# Side-chain swaps in a minibinder against LAMTOR3

The target is the Ragulator complex protein LAMTOR3 homolog from Drosophila melanogaster.

Target sequence: MSDDIKKYLDGLLQKVSGLYVIQITDRDGVPLLRVSQEKNVDFALMPSFIPTFTTACDQASKLGLGRNKTIISMYSNYQVVQMNKLPLILTFVGAENCNTGHILALEHQVDGYLEDIKQAVTEA

Starting binder sequence: SAKSERKVRRAVAALRARGYTVLGELEEEDEDEDEDDGDVIVVYASRRAAEGEIDVFIGLAARVPTPAVQARMLRLLERLLIQIDRAS

This is the structural model for those sequences.
């Protein structure tokens, strides 16, 4: 199960030029799965990204406009796309010039495996 | 700010291609001068996902992902959300 999912996620890294990391965590930032193409990318381990994501979503929910799903952060050397997939958080890290739309499209290709992981986390 | 604007335009273009509409945008420049390191731009956008639901997004453009930049993003987002609420 876990090995098959990691192989699939590795395949997704190869599909998107410049994509460095796919990481799946729970709401507290506990890593459940991670694949990476570049060994020097420690960025996804930075402790503030997950609490910042959840805080931003909580603040925006006070508007009552709907569920906040995605944060895209564009930095000088890379970009970070995070998605709220309750109770999980997806984090994608790519080169600054990686195609953002291609990253966004990966959501659908991860969704099937996320349901399996969500069920396991929910039962625990 | 031209570097930050380019980053925002790329992100917004990706969102618009997926059906999002921008509801608002705010920028906070670093008062110390023209250093792009301190600029933060926050964009808030939405898309009708299903009947009666809205799928929403928050965009950030900055030079570096320091905790200080992330804190500035959250304050700027709070201000933007207040403006959006008052306009509705």
């Amino acid at each position: 199960m876990s090995d098959d999912i990691k192989k699939y996620l590795d395949g997704l890294l190869q599909k998107v030029s410049g994509l460095y990391v796919i990481q799946i965590t729970d709401r507290d930032g506990v890593p459940l799965l991670r694949v990476s193409q570049e060994k020097n990318v420690d960025f996804a381990l930075m402790p503030s990204f997950i609490p910042t994501f959840t805080t931003a979503c909580d603040q925006a929910s006070k508007l009552g406009l709907g569920r906040n799903k995605t944060i895209i952060s564009m930095y000088s050397n890379y970009q970070v796309v995070q998605m709220n997939k309750l109770p999980l958080i997806l984090t994608f890290v790519g080169a600054e010039n990686c195609n953002t739309g291609h990253i966004l499209a990966l959501e659908h290709q991860v969704d099937g495996y996320l349901e399996d992981i969500k069920q396991a986390v929910t039962e625990a | 700010s031209a570097k930050s604007e380019r980053k925002v335009r790329r992100a917004v273009a990706a969102l618009r291609a997926r059906g999002y509409t921008v509801l608002g945008e705010l920028e906070e420049e670093d008062e110390d001068e023209d250093e792009d390191d301190g600029d933060v731009i926050v964009v808030y956008a939405s898309r009708r996902a299903a009947e009666g639901e809205i799928d929403v997004f928050i965009g950030l453009a900055a030079r570096v992902p320091t905790p200080a930049v992330q804190a500035r993003m959250l304050r700027l987002l709070e201000r933007l959300l207040i403006q959006i609420d008052r306009a509705s």

Every structure and outcome described here is a model's prediction, and none is an experimental measurement.

1. Q: How does swapping the binder's Ala14 to Ser, Ile54 to Ser and Val64 to Met affect recognition of the target? A: Predicted recognition suffers badly, so the start remains the working design. Position 14 stops resting on target Thr100, and position 54 trades its packing against target Leu65 for hydrogen bonds to the target backbone. Met64, like the valine, only grazes target Tyr75. Lost nonpolar contact may be the cost, though binder Arg10 also loses its salt bridge to target Glu96.

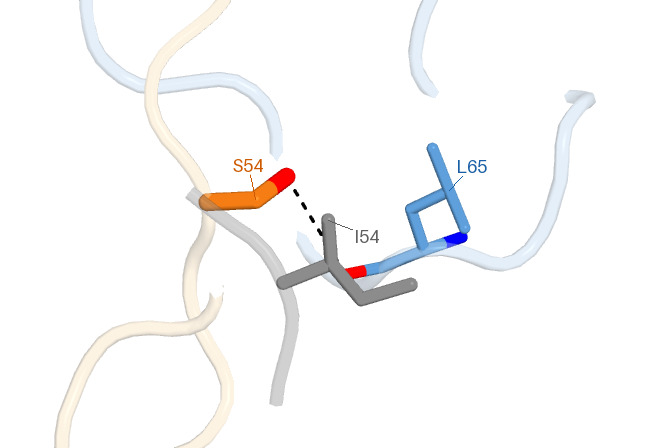
Ile54 to Ser beside target Leu65, with the old binder laid onto the new pose, the old side chain gray, the new one orange and the target blue. The close-ups each come from a single predicted structure, whose polar contacts are dashed; the description keeps to bonds found in a majority of the models.

2. Q: Is it true that the variant with Lys7 to Ile, Ile54 to Asp and Met73 to Phe binds more poorly than the working design? A: Yes, predicted binding is far poorer. Lys7 ordinarily lies against target Met74 and Tyr75, and Ile54 against target Leu65. A charge beside that leucine could be unfavorable, but the variant has no reliable pose from which to judge.

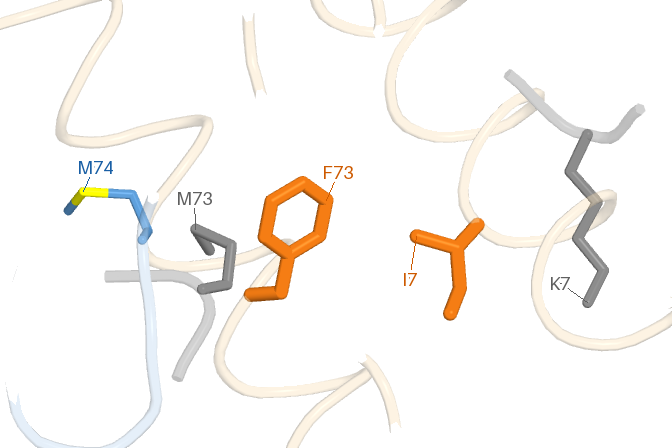
Lys7 to Ile and Met73 to Phe with target Met74, the old binder laid onto the new pose.

3. Q: Is Gln70 to Leu a gain or a loss for binding? A: Probably a loss, as modelled. Gln70, in the binder's second helix, hydrogen bonds to target Ser48 and Thr52. Leucine still fits against these residues and target Phe49, but it has no polar group to make those bonds, which may matter in this design.

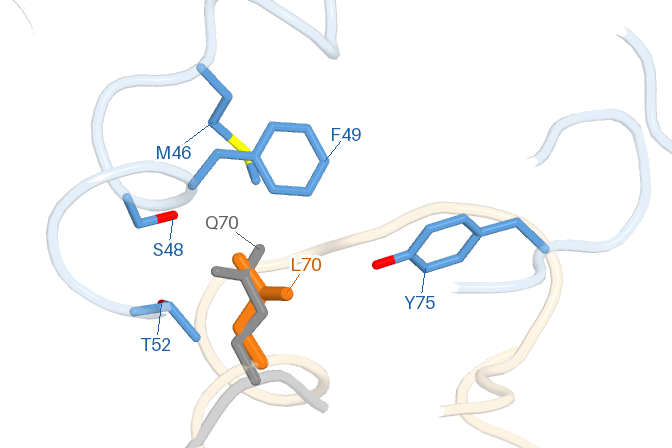
Gln70 to Leu among target Ser48, Phe49 and Thr52.

4. Q: What do Val56 to Tyr, Phe57 to Ile and Arg63 to Gln do to recognition? A: It is predicted to suffer greatly. In the working design, Val56 sits lightly beside target residues 67 to 70, Phe57 covers target Thr70 and Ile71, and Arg63 bonds through its backbone to target Ser76. Tyrosine might crowd the binder's third strand, but the variant cannot be placed with confidence, so the cause stays open.

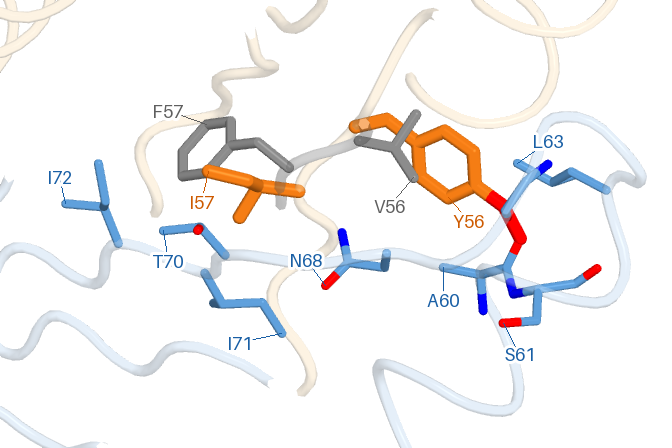
Val56 to Tyr and Phe57 to Ile near target Gly66, Asn68, Thr70 and Ile71.

5. Q: Does the variant with Ala62 to Gly, Gln70 to His and Ser88 to Arg bind more poorly? A: Yes, according to the prediction. The backbone bond at 62 moves from target Met74 to Ser76, and His70 bonds to target Tyr75 in place of Ser48 and Thr52. At the binder's tail, Arg88 newly reaches the backbone of target Leu63 and Gly64. That apparently cannot offset the other changes, which include losing binder Arg10's salt bridge.

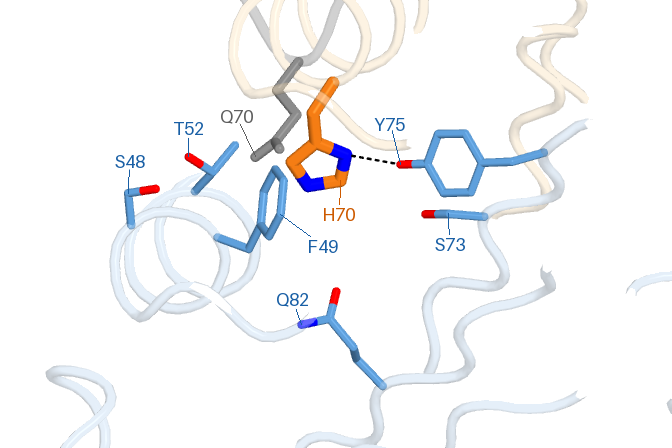
Gln70 to His among target Ser48, Phe49, Thr52 and Tyr75.

6. Q: Would you call Arg18 to His, Phe57 to Ala and Ser88 to Arg a gain or a loss? A: A predicted gain, and all three swaps enter the working design. His18, in the first helix, keeps the contact with target Leu104 and Ala105 and adds a hydrogen bond to the backbone of target Gly101. Ala57 gives up the ring's packing on target Thr70 and Ile71. Where serine made no lasting contact, Arg88 bonds to the backbone of target Leu63 and leans on Leu65. Binder Tyr44 also meets that leucine, and binder Glu53 pairs with target Arg67, so a fuller grip on this target loop may explain the result.

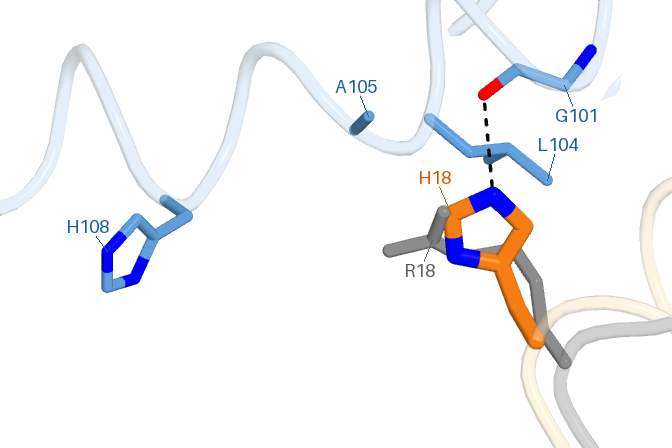
Arg18 to His beside target Gly101, Leu104 and Ala105.

7. Q: How do Tyr44 to Ile, Glu53 to Asp and Gln70 to Pro affect recognition? A: Modelled recognition suffers. Ile44 loses the tyrosine's contacts with target Ala60, Leu63 and Leu65, and the shorter Asp53 drops the salt bridge to target Arg67. Pro70 still touches target Phe49 and Thr52, but without the hydrogen bond. Any of these losses could contribute.

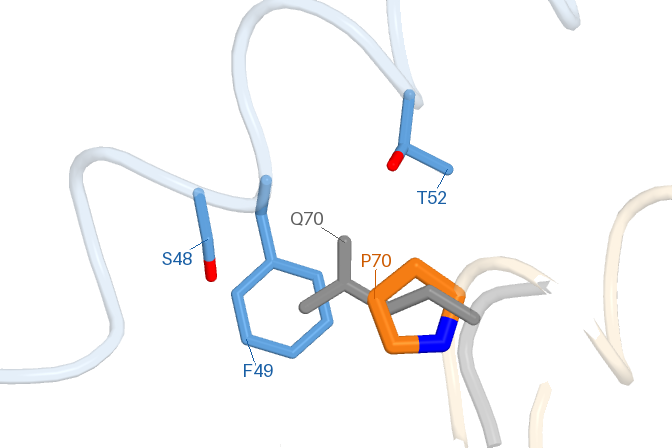
Gln70 to Pro beside target Ser48, Phe49 and Thr52.

8. Q: Is binding poorer with His18 to Ile, Glu78 to Thr and Asp85 to Met? A: No, predicted binding is comparable, and the working design stays. Ile18 loses the bond to target Gly101 and only brushes Leu104. Position 78 remains on the fringe, and Met85 rests on target Leu63 as aspartate did. The histidine's contacts look dispensable, unless new packing elsewhere compensates.

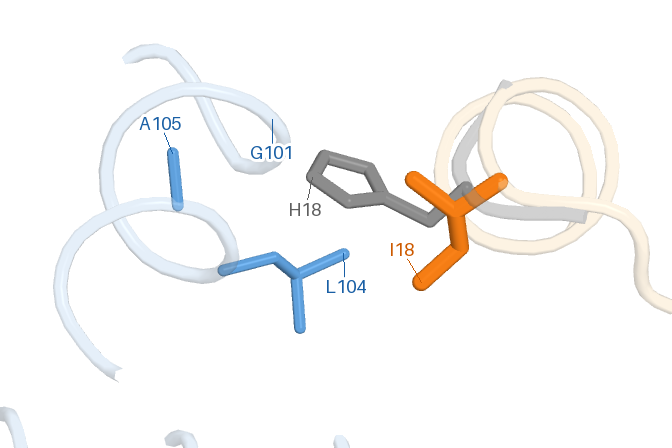
His18 to Ile near target Gly101, Leu104 and Ala105.

9. Q: Do Lys7 to Ile, His18 to Ser and Ile54 to Ala add up to a gain or a loss? A: Seemingly a loss in computed binding. Ile7 keeps target Met74 but exchanges Tyr75 for Ser76, and Ser18 hardly reaches the target. Ala54 loses both the packing on target Leu65 and Gly66 and a backbone bond to Arg67. Since the previous variant tolerates weak contact at 18, positions 7 and 54 are the likelier causes.

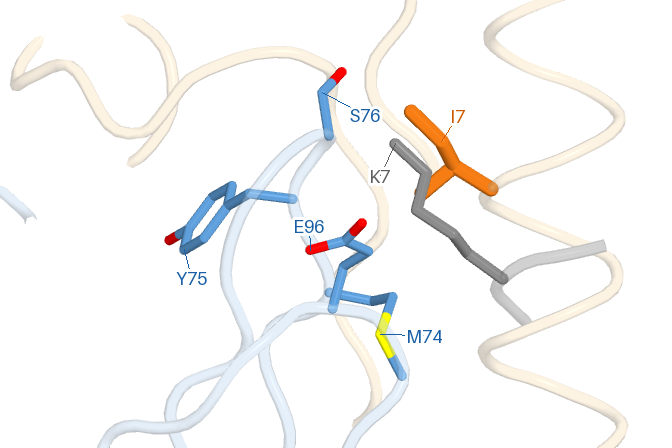
Lys7 to Ile among target Met74, Tyr75, Ser76 and Glu96.

10. Q: What is the effect of Tyr44 to Val alone on recognition? A: Predicted recognition falls sharply. From the binder's second strand, tyrosine reaches target Ala60, Leu63 and Leu65 and hydrogen bonds to the Ala60 backbone. Valine, like isoleucine earlier, makes no stable contact. This patch seems to need the ring's reach, perhaps together with its hydroxyl.

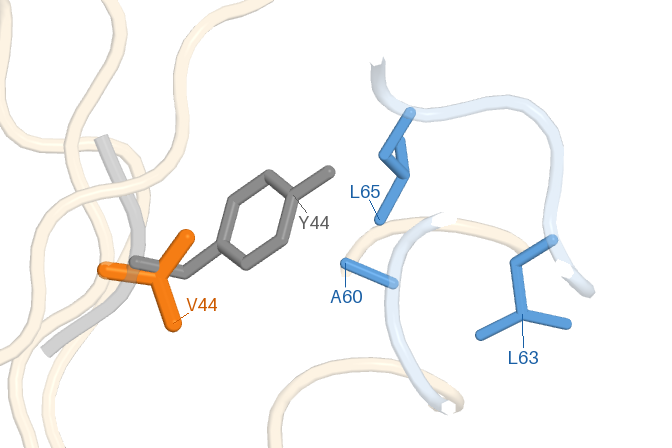
Tyr44 to Val facing target Ala60, Leu63 and Leu65.

11. Q: Is it true that Val56 to Gly weakens binding? A: No, predicted binding is slightly stronger, and Gly56 joins the working design. Valine's packing on target Gly66, Arg67 and Asn68 disappears, but the backbone bonds to target Arg67 and Lys69 survive. Binder Ala57 gains a bond to target Asn68, and binder Tyr44 one to target Leu65. The backbone may matter more here than the side chain.

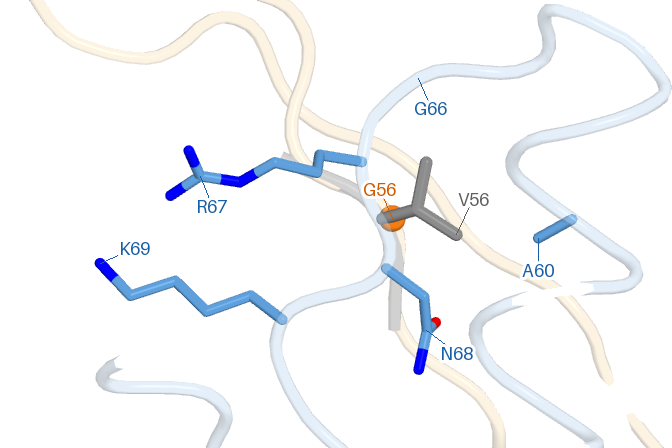
Val56 to Gly alongside target Gly66, Arg67, Asn68 and Lys69.

12. Q: Is returning His18 to Arg a gain or a loss? A: Seemingly neither, a wash in the prediction, so His18 stays. In this setting both side chains simply lie against target Leu104. That hints that histidine was not the main source of the gain in variant 6.

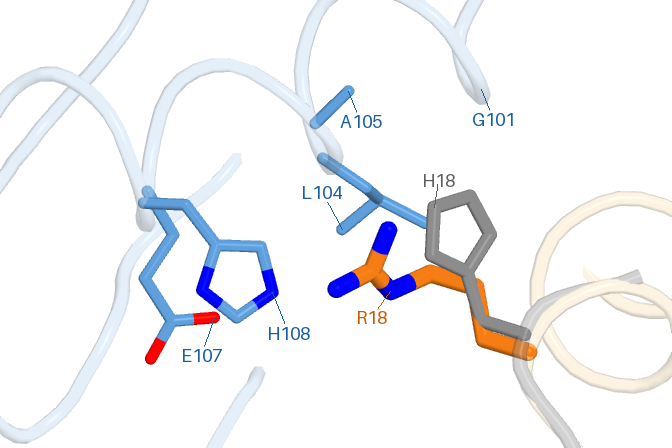
His18 to Arg near target Gly101, Leu104 and Ala105.

13. Q: How does Arg63 to Glu change recognition? A: Modelled recognition looks essentially the same, and Arg63 is retained. This loop residue holds target Ser76 through its backbone, which glutamate does too while adding a side-chain bond. A contact made by the main chain would explain why reversing the charge matters so little.

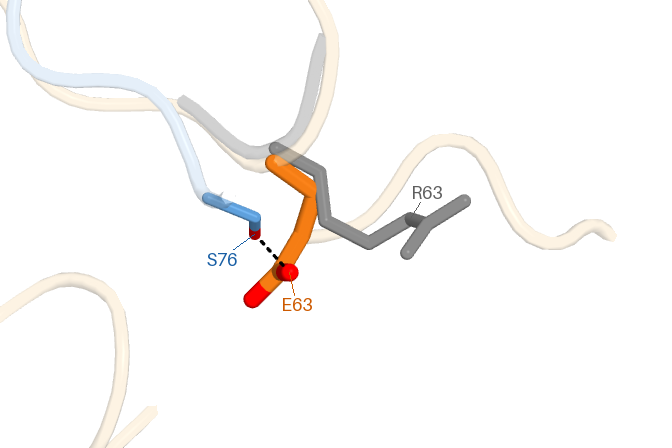
Arg63 to Glu beside target Ser76.

14. Q: Does the variant with Gly56 to Val, Gly59 to Ile and Ala62 to Gly bind more poorly? A: No, it is predicted to bind more strongly and becomes the working design. Val56 regains its packing on target residues 66 to 68 and adds a backbone bond to target Thr70. Ile59 presses on target Ile72, which glycine scarcely touched. Gly62 keeps its backbone bond to target Met74 but leaves Tyr75. Valine and isoleucine both favor strands, so a firmer, better packed third strand is a plausible reason, though no single swap can be credited.

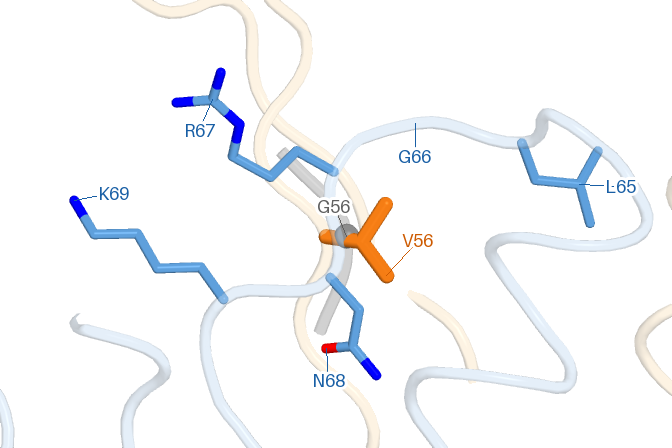
Gly56 to Val alongside target Gly66, Arg67, Asn68 and Lys69.

15. Q: Would you count Ile82 to Lys as a gain or a loss? A: Neither, by the prediction, and Ile82 stays. Both residues only skim target Leu63 from the second helix. A position this peripheral can probably leave a charge in the solvent at little cost.

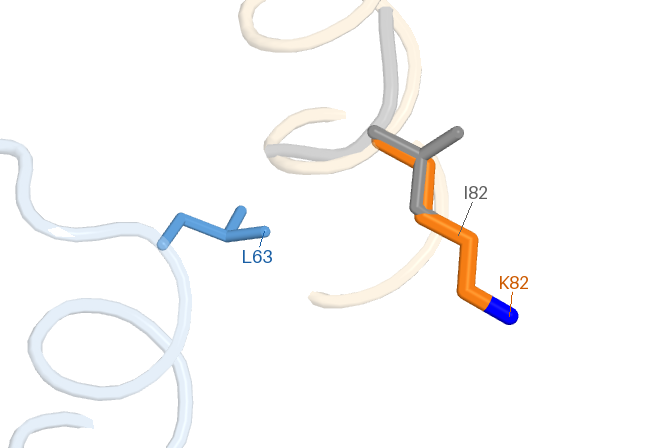
Ile82 to Lys near target Leu63.

16. Q: What happens to recognition with Ala14 to Asp, Gln70 to Glu and Leu77 to Phe? A: It is predicted to suffer. Asp14 keeps target Thr100 and adds a bond to Gly101, Glu70 turns a glancing contact into bonds with target Ser48 and Thr52, and Phe77 reaches target Ala60 as well as Ala56. These added contacts do not explain the decline. Partly burying two acids may be costly, and binder Lys7 also loses its packing on target Met74 and Glu96.

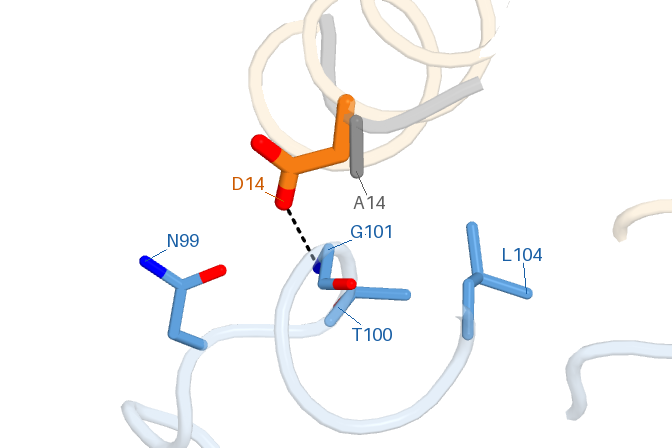
Ala14 to Asp beside target Thr100, Gly101 and Leu104.

17. Q: Is the Ala57 to Asn variant a poorer binder than the working design? A: Yes, it is expected to be. Asparagine sits against target Thr70, which alanine hardly meets, but neighboring binder Val56 loses its backbone bond to that same residue. Asparagine is a poor strand former and may disturb the pairing.

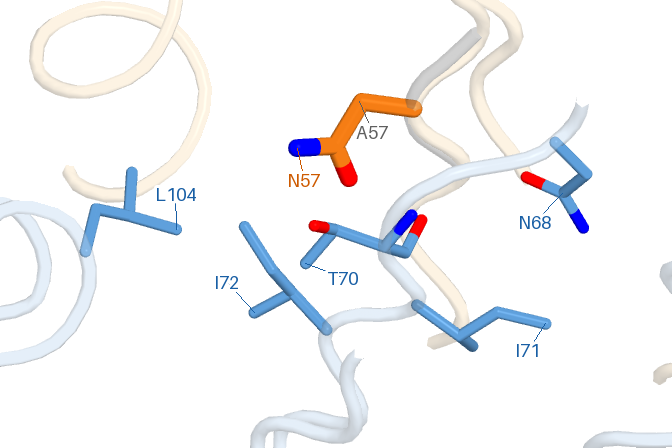
Ala57 to Asn near target Asn68, Thr70 and Ile72.

18. Q: Are Ile59 to Val, Gln70 to Thr and Leu74 to His a gain or a loss together? A: Seemingly a wash for predicted binding, so none is kept. Val59 preserves the contact with target Ile72, and Thr70 is marginal, as glutamine now is. His74 retains leucine's packing on target Thr52, Thr55 and Ala56 and adds a side-chain bond to target Gln59. Each replacement appears to do its predecessor's job.

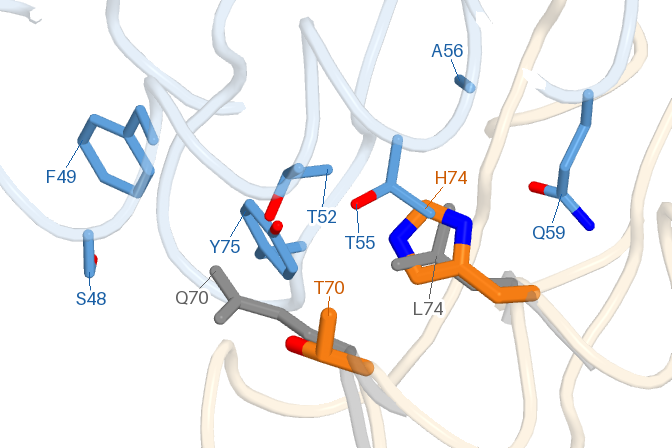
Leu74 to His and Gln70 to Thr along target Thr52, Thr55, Ala56 and Gln59.

The best design overall is variant 14: SAKSERKVRRAVAALRAHGYTVLGELEEEDEDEDEDDGDVIVVYASRRAAEGEIDVAIILAGRVPTPAVQARMLRLLERLLIQIDRAR

It differs from the start by Arg18 to His, Phe57 to Ala, Gly59 to Ile, Ala62 to Gly and Ser88 to Arg. It ranks far above the start in predicted binding, and its interface is modelled with confidence.

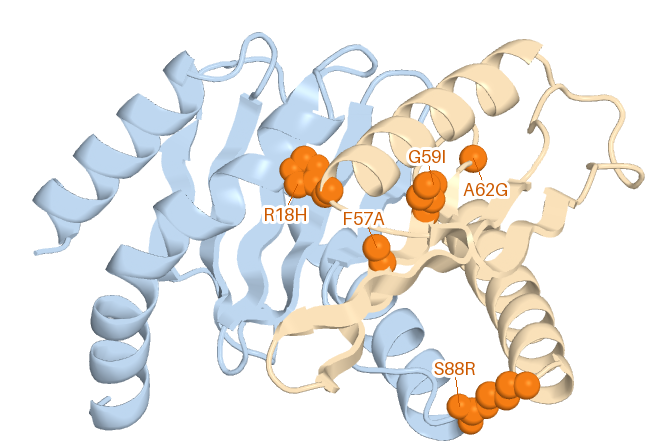
The whole final complex, with the target pale blue, the binder pale orange and the side chains that differ from the start as orange spheres.

Against this target, the predictions favor a binder whose residues 54 to 63 pair, backbone to backbone, with target Arg67 through Ser76. Along that stretch they favor isoleucine at 54, valine or glycine at 56, alanine over asparagine at 57, and isoleucine or valine at 59 to cover target Ile72. The clearest side-chain preference is for binder Tyr44, which reaches the patch around target Leu65, where binder Arg88 also lands.

Two binder helices flank the strand. In the first, the favored designs keep Lys7 against target Met74 and Tyr75, Arg10 paired with target Glu96, and a small Ala14 at target Thr100. In the second, leucines 74, 77 and 81 line the target helix from Thr52 to Ala60, with histidine tolerated at 74. Binder positions 18, 63 and 82 also have some latitude.

The predictions argue against short aliphatic residues at 44, asparagine at 57 and probably leucine at 70. On the weaker evidence of combined swaps, they also discourage small or polar residues at 54, polar ones at 14, isoleucine at 7 and a bulky ring at 56.